Side-chain substitutions in an antibody Fv against bacteriohemerythrin

The surface of bacteriohemerythrin covered by this Fv is mostly helical, with the protein's N-terminal loop at one edge. It mixes charged and polar side chains with aromatic ones. All structures here are modeled, so every effect on binding is a prediction rather than a measurement.

Target sequence: MQWTEEQYGTTVPKFDEEHKNLFRFVNQLHRSIVESKDRSIVKHNLDALVSYVVEHFRSEEEMMQSKGFEGYEAHKRSHDKFVETCANLQEQFAAGQDNITLETMQYIKNWLDSHIPNTDRQYGPFLAGG

Starting Fv: VH: EVKLHQSGAELVNPGASVKISCKAPGYTFTLYVMEWVKQRPGHGLEWIGEIDPSNGDTNYNEKFKDKATFTADTSSNTAYMQLSSLTSDDSAVYYCAKDVFQYWGQGTTVTVSS VL: DIELTQSPSSMYASLGERVTITCKASQDVYKFINWFQQKPGKSPKTLIYHSSNLADGVPSRFSGSGSGQDYSLIISSLEFEDMGIYYCLQMFYLPQTFGGGTKLELK

Computed backbone of the complex, before any changes:
């Protein structure tokens, strides 16, 4: 994934920078799959991505809540659902019951490609003004 | 064996610019982000930022965003860092690194005359 | 920015001694820590990546461990060639940040 202002800019610099780092973790996990890295390396990269997703969502939710953004509850529900999906992937991967595939990576990328421009951008005029 | 080769030492005047190169083996150039690091005695190692040569995407340490500019040339497998408006604080050894900092360049010493 | 505090800042140790160098992060970095050795006049050399993985060509007397905020580099039996400065780096948060270094000298 490559971050661009046109596709992903939220007009909130803090979250634009956080999204760039999020893409960095997505790309690191993707490279570990393409290069057929050891399962332990893939696990570390998956754990890092999910940990960063949780921290990033907390950061967005705290600012939306502190500023009284009316879309907060719907936004948080979207975040919670994605976190649950990621936690299930981690659990199944750690148990040896599933693998991280290119299909898995495409799901994560598609979710972010929908969420950031369509959902995160909604908070931009509100949080940037405040 | 992966080797990163940096351009040679630079002696420059205050206010000038310098451009440091880092050449990597072609088969790995676009697979890994190129990292840039500054080292001064008494200030340790500092991360300047990184460039993804596959798409030109950059991440800069805020401390260096007005000092450093990264570019990459996939036809020559070479990444570049330009340092602008040089002061004595910019006198340092600069390193490139790739593959999660597994491979390091030999370093480029920049000396800004006082 | 994540602050990495290395301890000790410098030390003397004898050949064959077990050496432990620590790196404490100001918040959880999720094992995204590398360890480097730097000898005078040379570039850094990666010893450990992702907290505990030994880099290719690095002697097995080096090991790394840790999680959360607390990480360690261990040299099980010090050799003459192990003199130099050791750095940790966290790669989880931007900006990526280095520890201040630990200078290791022989007695």
């Amino acid at each position: 994934m490559q971050w661009t202002e046109e596709q992903y800019g939220t007009t909130v610099p803090k979250f634009d920078e956080e999204h760039k780092n999020l893409f960095r973790f997505v790309n690191q996990l993707h490279r570990s799959i393409v290069e057929s890295k050891d399962r332990s390396i893939v696990k570390h990269n998956l754990d890092a991505l999910v940990s960063y997703v949780v921290e990033h969502f907390r950061s967005e939710e705290e600012m939306m809540q502190s500023k009284g953004f009316e879309g907060y509850e719907a936004h948080k529900r979207s975040h919670d659902k994605f976190v649950e999906t990621c936690a299930n992937l981690q659990e199944q991967f750690a148990a040896g019951q599933d693998n991280i595939t290119l299909e898995t990576m495409q799901y994560i990328k598609n979710w972010l490609d929908s969420h950031i421009p369509n959902t995160d951008r909604q908070y931009g005029p509100f949080l940037a003004g405040g | 064996e992966v080797k990163l080769h940096q351009s040679g030492a630079e002696l420059v005047n205050p206010g000038a610019s310098v451009k440091i190169s880092c050449k990597a083996p072609g088969y790995t150039f676009t697979l890994y982000v190129m990292e840039w690091v500054k080292q001064r005695p008494g200030h340790g190692l500092e991360w300047i930022g990184e460039i993804d040569p596959s798409n030109g995407d950059t991440n800069y340490n805020e401390k260096f965003k007005d000092k450093a500019t990264f570019t990459a040339d996939t036809s020559s497998n070479t990444a570049y860092m330009q340092l602008s408006s040089l002061t004595s604080d910019d006198s340092a050894v600069y390193y490139c690194a790739k593959d999660v900092f597994q491979y390091w360049g030999q370093g480029t010493t920049v000396t800004v005359s006082s | 920015d994540i602050e990495l505090t290395q301890s000790p800042s410098s030390m003397y140790a004898s050949l064959g001694e077990r050496v432990t160098i620590t790196c404490k992060a100001s918040q959880d970095v999720y094992k995204f820590i590398n360890w480097f050795q730097q000898k005078p006049g040379k570039s850094p050399k990666t010893l450990i990546y992702h907290s505990s993985n030994l880099a290719d060509g690095v002697p097995s007397r080096f090991s790394g461990s840790g999680s959360g905020q607390d990480y360690s580099l261990i040299i099980s039996s010090l050799e003459f060639e192990d003199m130099g400065i050791y750095y940790c780096l966290q790669m989880f948060y931007l900006p990526q940040t280095f520890g201040g270094g630990t200078k290791l000298e022989l007695k």

Numbering runs sequentially along each chain, and antibody residues are marked VH or VL. Each mutant is built from and compared with the reference, the best design so far.

The first mutant is VL F92Y, in CDR-L3. The phenylalanine nestles among target F25, A48, S51 and Y52, and its backbone hydrogen-bonds to target N21. When F92Y is applied, predicted binding weakens. The mutant has no reliable pose to inspect, but this largely nonpolar spot may accommodate an added hydroxyl poorly.

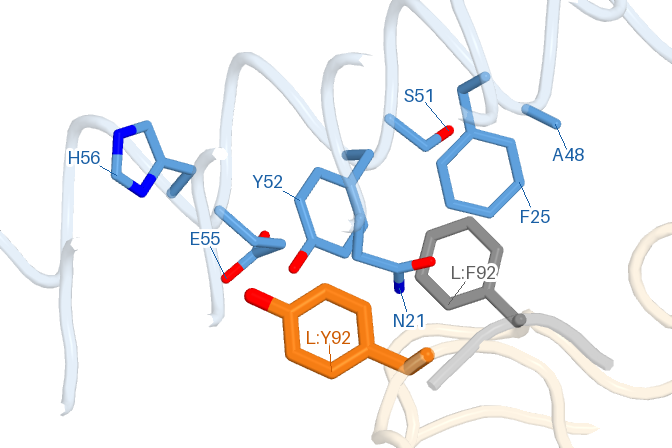
VL F92Y, with the old side chain in gray, the new one in orange and target residues, including N21, F25 and Y52, in blue. Only one of the repeated predictions is pictured each time, with dashes for its possible hydrogen bonds; the text goes by what most predictions agree on, which may be fewer bonds.

Next comes VH L31Y/VL F32N. VH L31, in CDR-H1, makes a backbone hydrogen bond to target R31, while VL F32, in CDR-L1, lies against target F25, H44 and A48. Provided both substitutions are present, the Fv's hold is expected to tighten greatly, and this mutant becomes the reference. VH Y31 keeps the backbone bond, and VL N32 trades ring packing for a hydrogen bond to target H44. A compact polar group may suit that histidine, though this mutant alone cannot divide the credit.

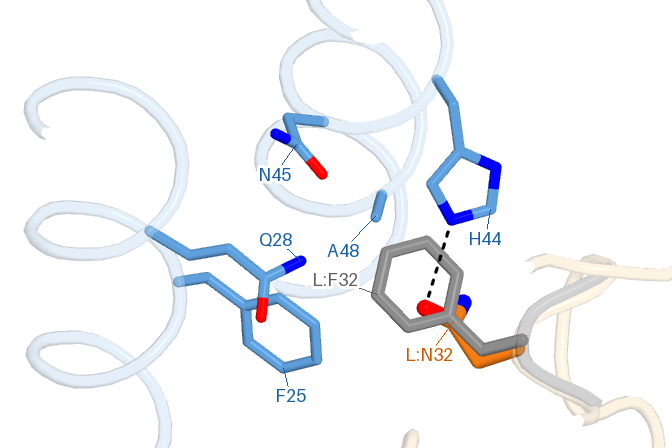
VL F32N beside target F25, H44 and A48.

VH G56L replaces a CDR-H2 glycine that only grazes target Q2. The substitution leaves predicted binding about as it is, and is not kept. The leucine finds no lasting partner, which probably explains its small effect. Elsewhere, VH Y32 gains a hydrogen bond to target K37.

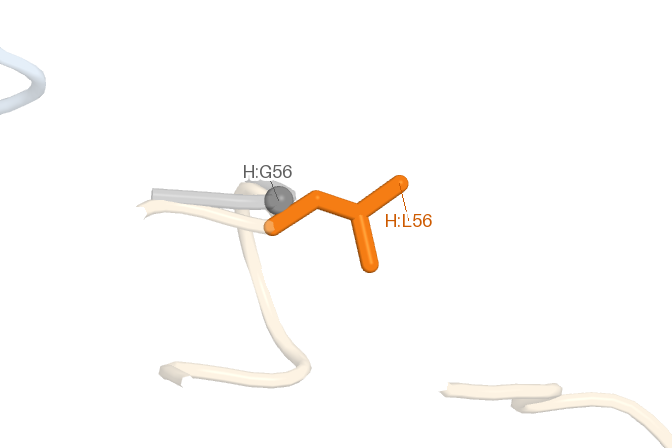
VH G56L, with no target residue near enough to draw.

In VH N59S/VL L94F, the CDR-H2 asparagine brushes target K20 and R24, and the CDR-L3 leucine rests against target N21 and R24. This mutant's computed affinity sinks far below the reference. The serine skims target E17 and K20, and the phenylalanine packs only against N21. VH E35 gains a salt bridge to target R24 and VL H50 a hydrogen bond to target H44, but VH N55 loses its backbone bond to target Q2 and VL Y93 leaves target Y52. Either substitution could be unsettling the fit.

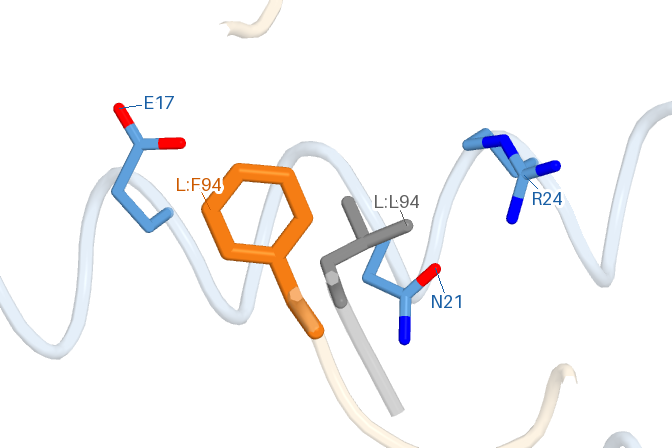
VL L94F among target E17, N21 and R24.

VH Y31L/VL Y93R restores the leucine at a position whose backbone bonds to target R31, and replaces a CDR-L3 ring lying against target Y52. The change hurts predicted binding. VH L31 keeps the backbone bond and touches target E35, and VL R93 forms salt bridges with target E18 and E55. VH Y32 and VL H50 gain hydrogen bonds, but VL F92 loses target F25. The new charge pairs may not repay the lost aromatic packing, although the VH substitution could also contribute.

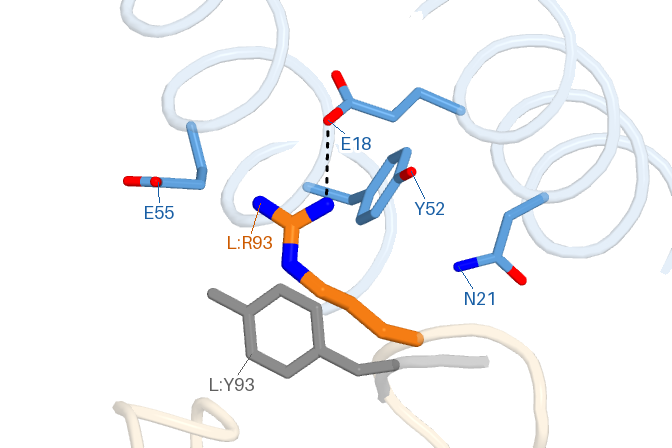
VL Y93R with target E18, N21, Y52 and E55.

VH Y32T shortens a CDR-H1 tyrosine that both hydrogen-bonds to target E35 and leans against it. With threonine, the modeled Fv holds the target less firmly. The new residue scarcely reaches target R31, although VL M91 gains a backbone bond to target R24. Threonine has a hydroxyl too, but apparently lacks the length to deliver it to E35.

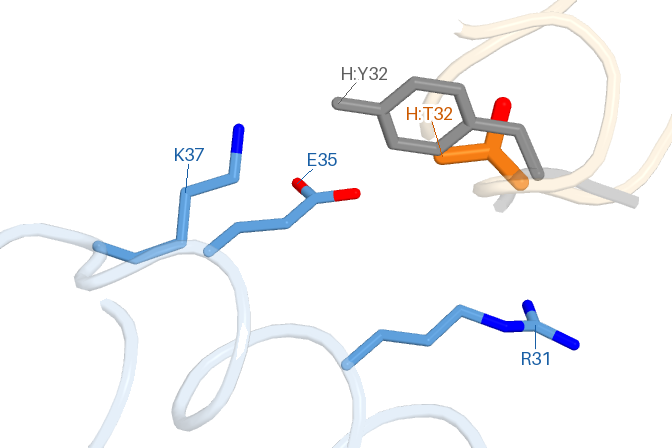
VH Y32T near target R31, E35 and K37.

VL N32H alters the asparagine that hydrogen-bonds to target H44. When it is applied, predicted binding weakens sharply. Histidine preserves the bond and adds packing against target H44 and A48. VL M91 gains a backbone bond to target R24, while VH E50 loses its packing there. The hydrogen bond alone is evidently not enough, and the bulkier ring may displace the interface.

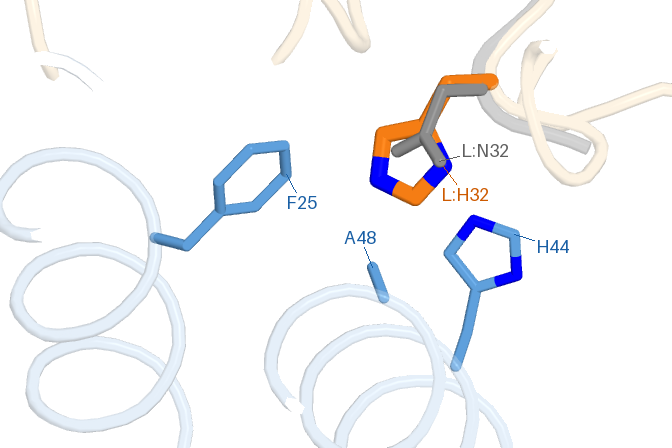
VL N32H beside target F25, H44 and A48.

VL L94D puts a carboxylate where leucine contacts target N21 and R24. With it present, the hold is expected to loosen greatly. The mutant cannot be placed on the target with confidence. Despite the nearby arginine, this position may need nonpolar packing more than an opposite charge.

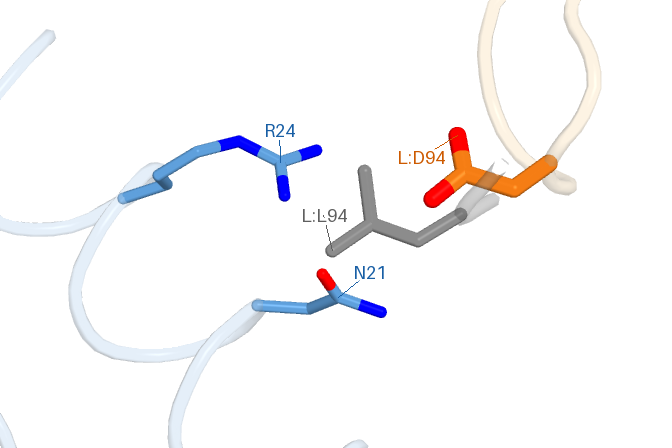
VL L94D with target N21 and R24.

VL Y49F removes the hydroxyl from a framework tyrosine that touches target I41. The substitution strengthens predicted binding and is carried into the new reference. The phenylalanine has no steady target contact, while VH Y32 gains a hydrogen bond to target K37. That bond also appears with VH G56L, without benefit, so the contacts do not readily explain the gain.

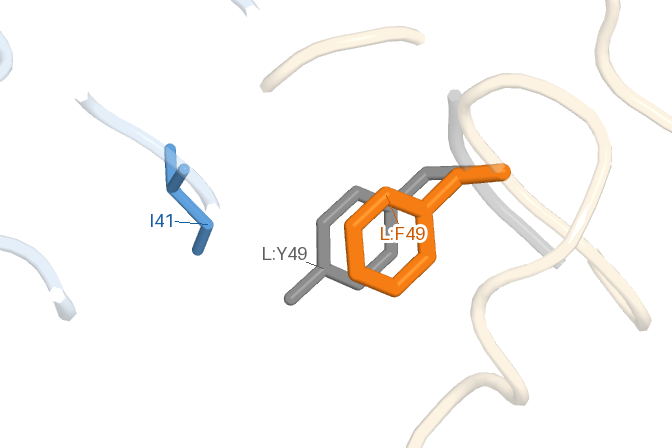
VL Y49F next to target I41.

VL Q96E charges a CDR-L3 glutamine that lightly touches target R24. This mutant's computed affinity falls below the reference, even though the glutamate forms a salt bridge with R24. VH E50 already pairs with that arginine, so a second acid may cost more in lost hydration and repulsion than it returns.

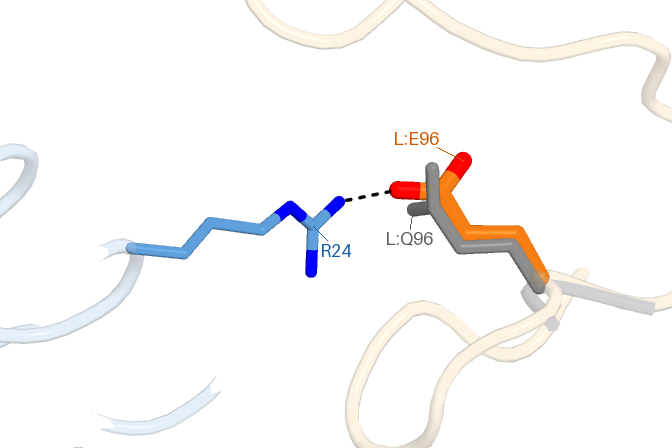
VL Q96E and target R24.

VL N32F returns the original ring to the position that hydrogen-bonds to target H44. The change badly hurts predicted binding. Phenylalanine presses against target H44, D47 and A48 without that bond, while VL Q96 gains one to target R24. Because this reversal is made alone, it suggests that asparagine supplies much of the earlier double mutant's gain.

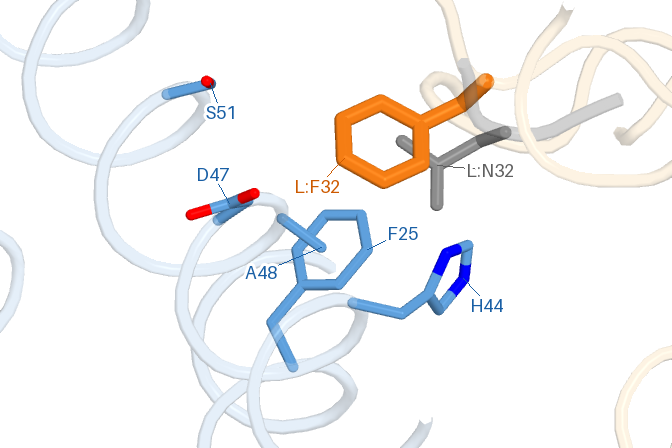
VL N32F among target F25, H44, D47, A48 and S51.

VH D52L replaces a CDR-H2 aspartate that forms a salt bridge with target R31. With leucine, the modeled Fv holds the target far less firmly. The new side chain merely brushes target N27, and VH Y31 now lies against the arginine. That packing seems a poor replacement for a complementary charge.

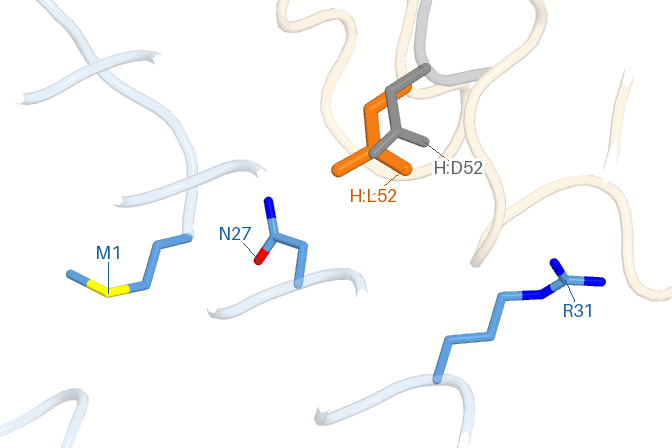
VH D52L near target M1, N27 and R31.

VH D99V changes a CDR-H3 aspartate in only glancing contact with target K37. When it is applied, predicted binding weakens sharply. Valine grazes target I41 and VL H50 gains a bond to target H44, but VH Y32 loses its bond to target K37 and VH N55 lets go of target Q2. These scattered losses suggest that the aspartate helps position the VH loops.

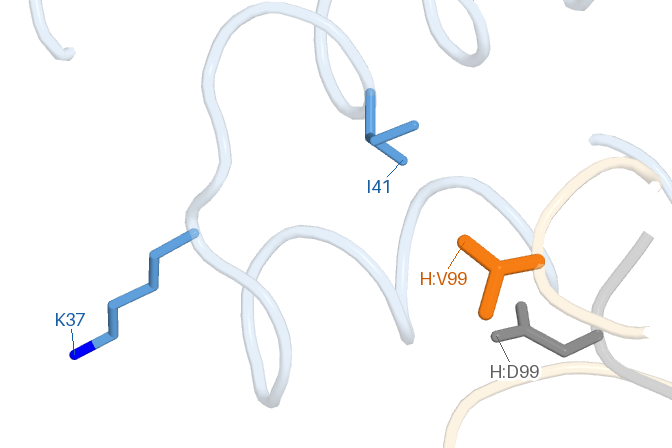
VH D99V with target K37 and I41.

VL N32A trims away the amide that bonds to target H44. With alanine present, the hold is expected to loosen greatly, and no dependable pose emerges. Taken with histidine and phenylalanine, this suggests that the position needs both modest size and hydrogen bonding.

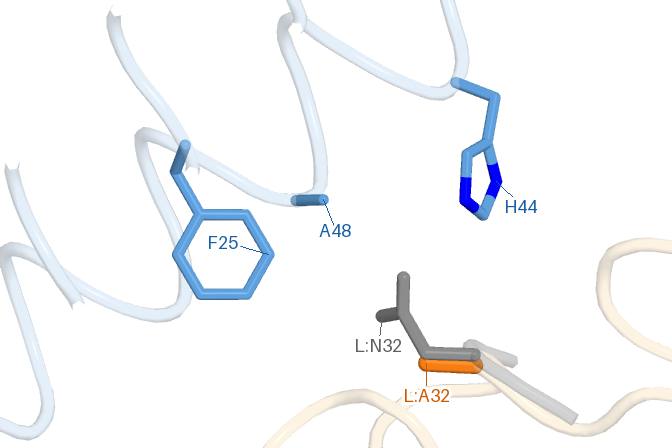
VL N32A, laid onto the earlier design's pose, beside target F25, H44 and A48.

VL Y93D replaces the ring lying against target Y52 with an acid. The substitution weakens predicted binding. Aspartate hydrogen-bonds to Y52, and VL Q96 gains a bond to target R24. As in the mutant carrying arginine here, polar contacts appear not to make up for the aromatic one.

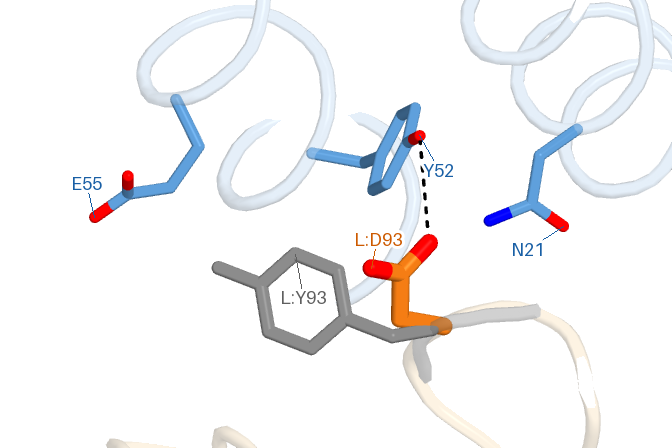
VL Y93D with target N21, Y52 and E55.

The best design overall carries VH L31Y/VL F32N/VL Y49F. It is predicted to bind far better than the starting Fv, with moderate confidence in the modeled interface.

Final Fv: VH: EVKLHQSGAELVNPGASVKISCKAPGYTFTYYVMEWVKQRPGHGLEWIGEIDPSNGDTNYNEKFKDKATFTADTSSNTAYMQLSSLTSDDSAVYYCAKDVFQYWGQGTTVTVSS VL: DIELTQSPSSMYASLGERVTITCKASQDVYKNINWFQQKPGKSPKTLIFHSSNLADGVPSRFSGSGSGQDYSLIISSLEFEDMGIYYCLQMFYLPQTFGGGTKLELK

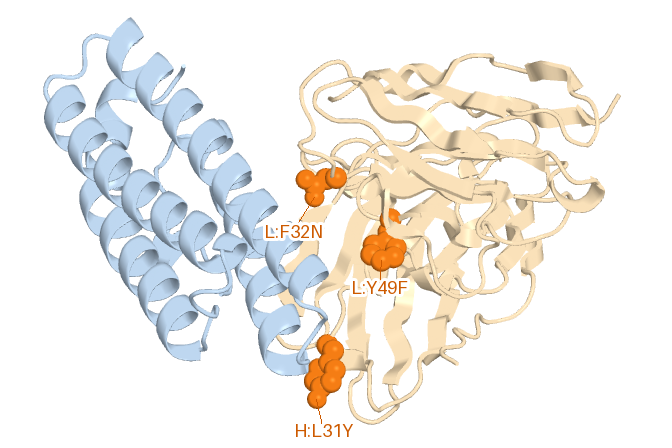
The final complex, with the target in pale blue, the Fv in pale orange and side chains that differ from the start as orange spheres.

For this target, the predictions favor a compact amide at VL 32 facing target H44, and phenylalanine over tyrosine at VL 49. In CDR-L3 they favor VL F92 against target F25, S51 and Y52, VL Y93 against target Y52, and VL L94 beside target N21 and R24. On VH they favor D52 paired with target R31, Y32 reaching target E35 and K37, and aspartate at 99 despite its slight contact. VH E50 with target R24, VH N55 and D57 with target Q2, and VL Y30 with target E55 also carry the modeled interface, but are untested, and the benefit of VH Y31 is never isolated. The predictions disfavor a ring or an alanine at VL 32, a hydroxyl at VL 92, acids at VL 93, 94 or 96, and nonpolar replacements for VH D52 or D99.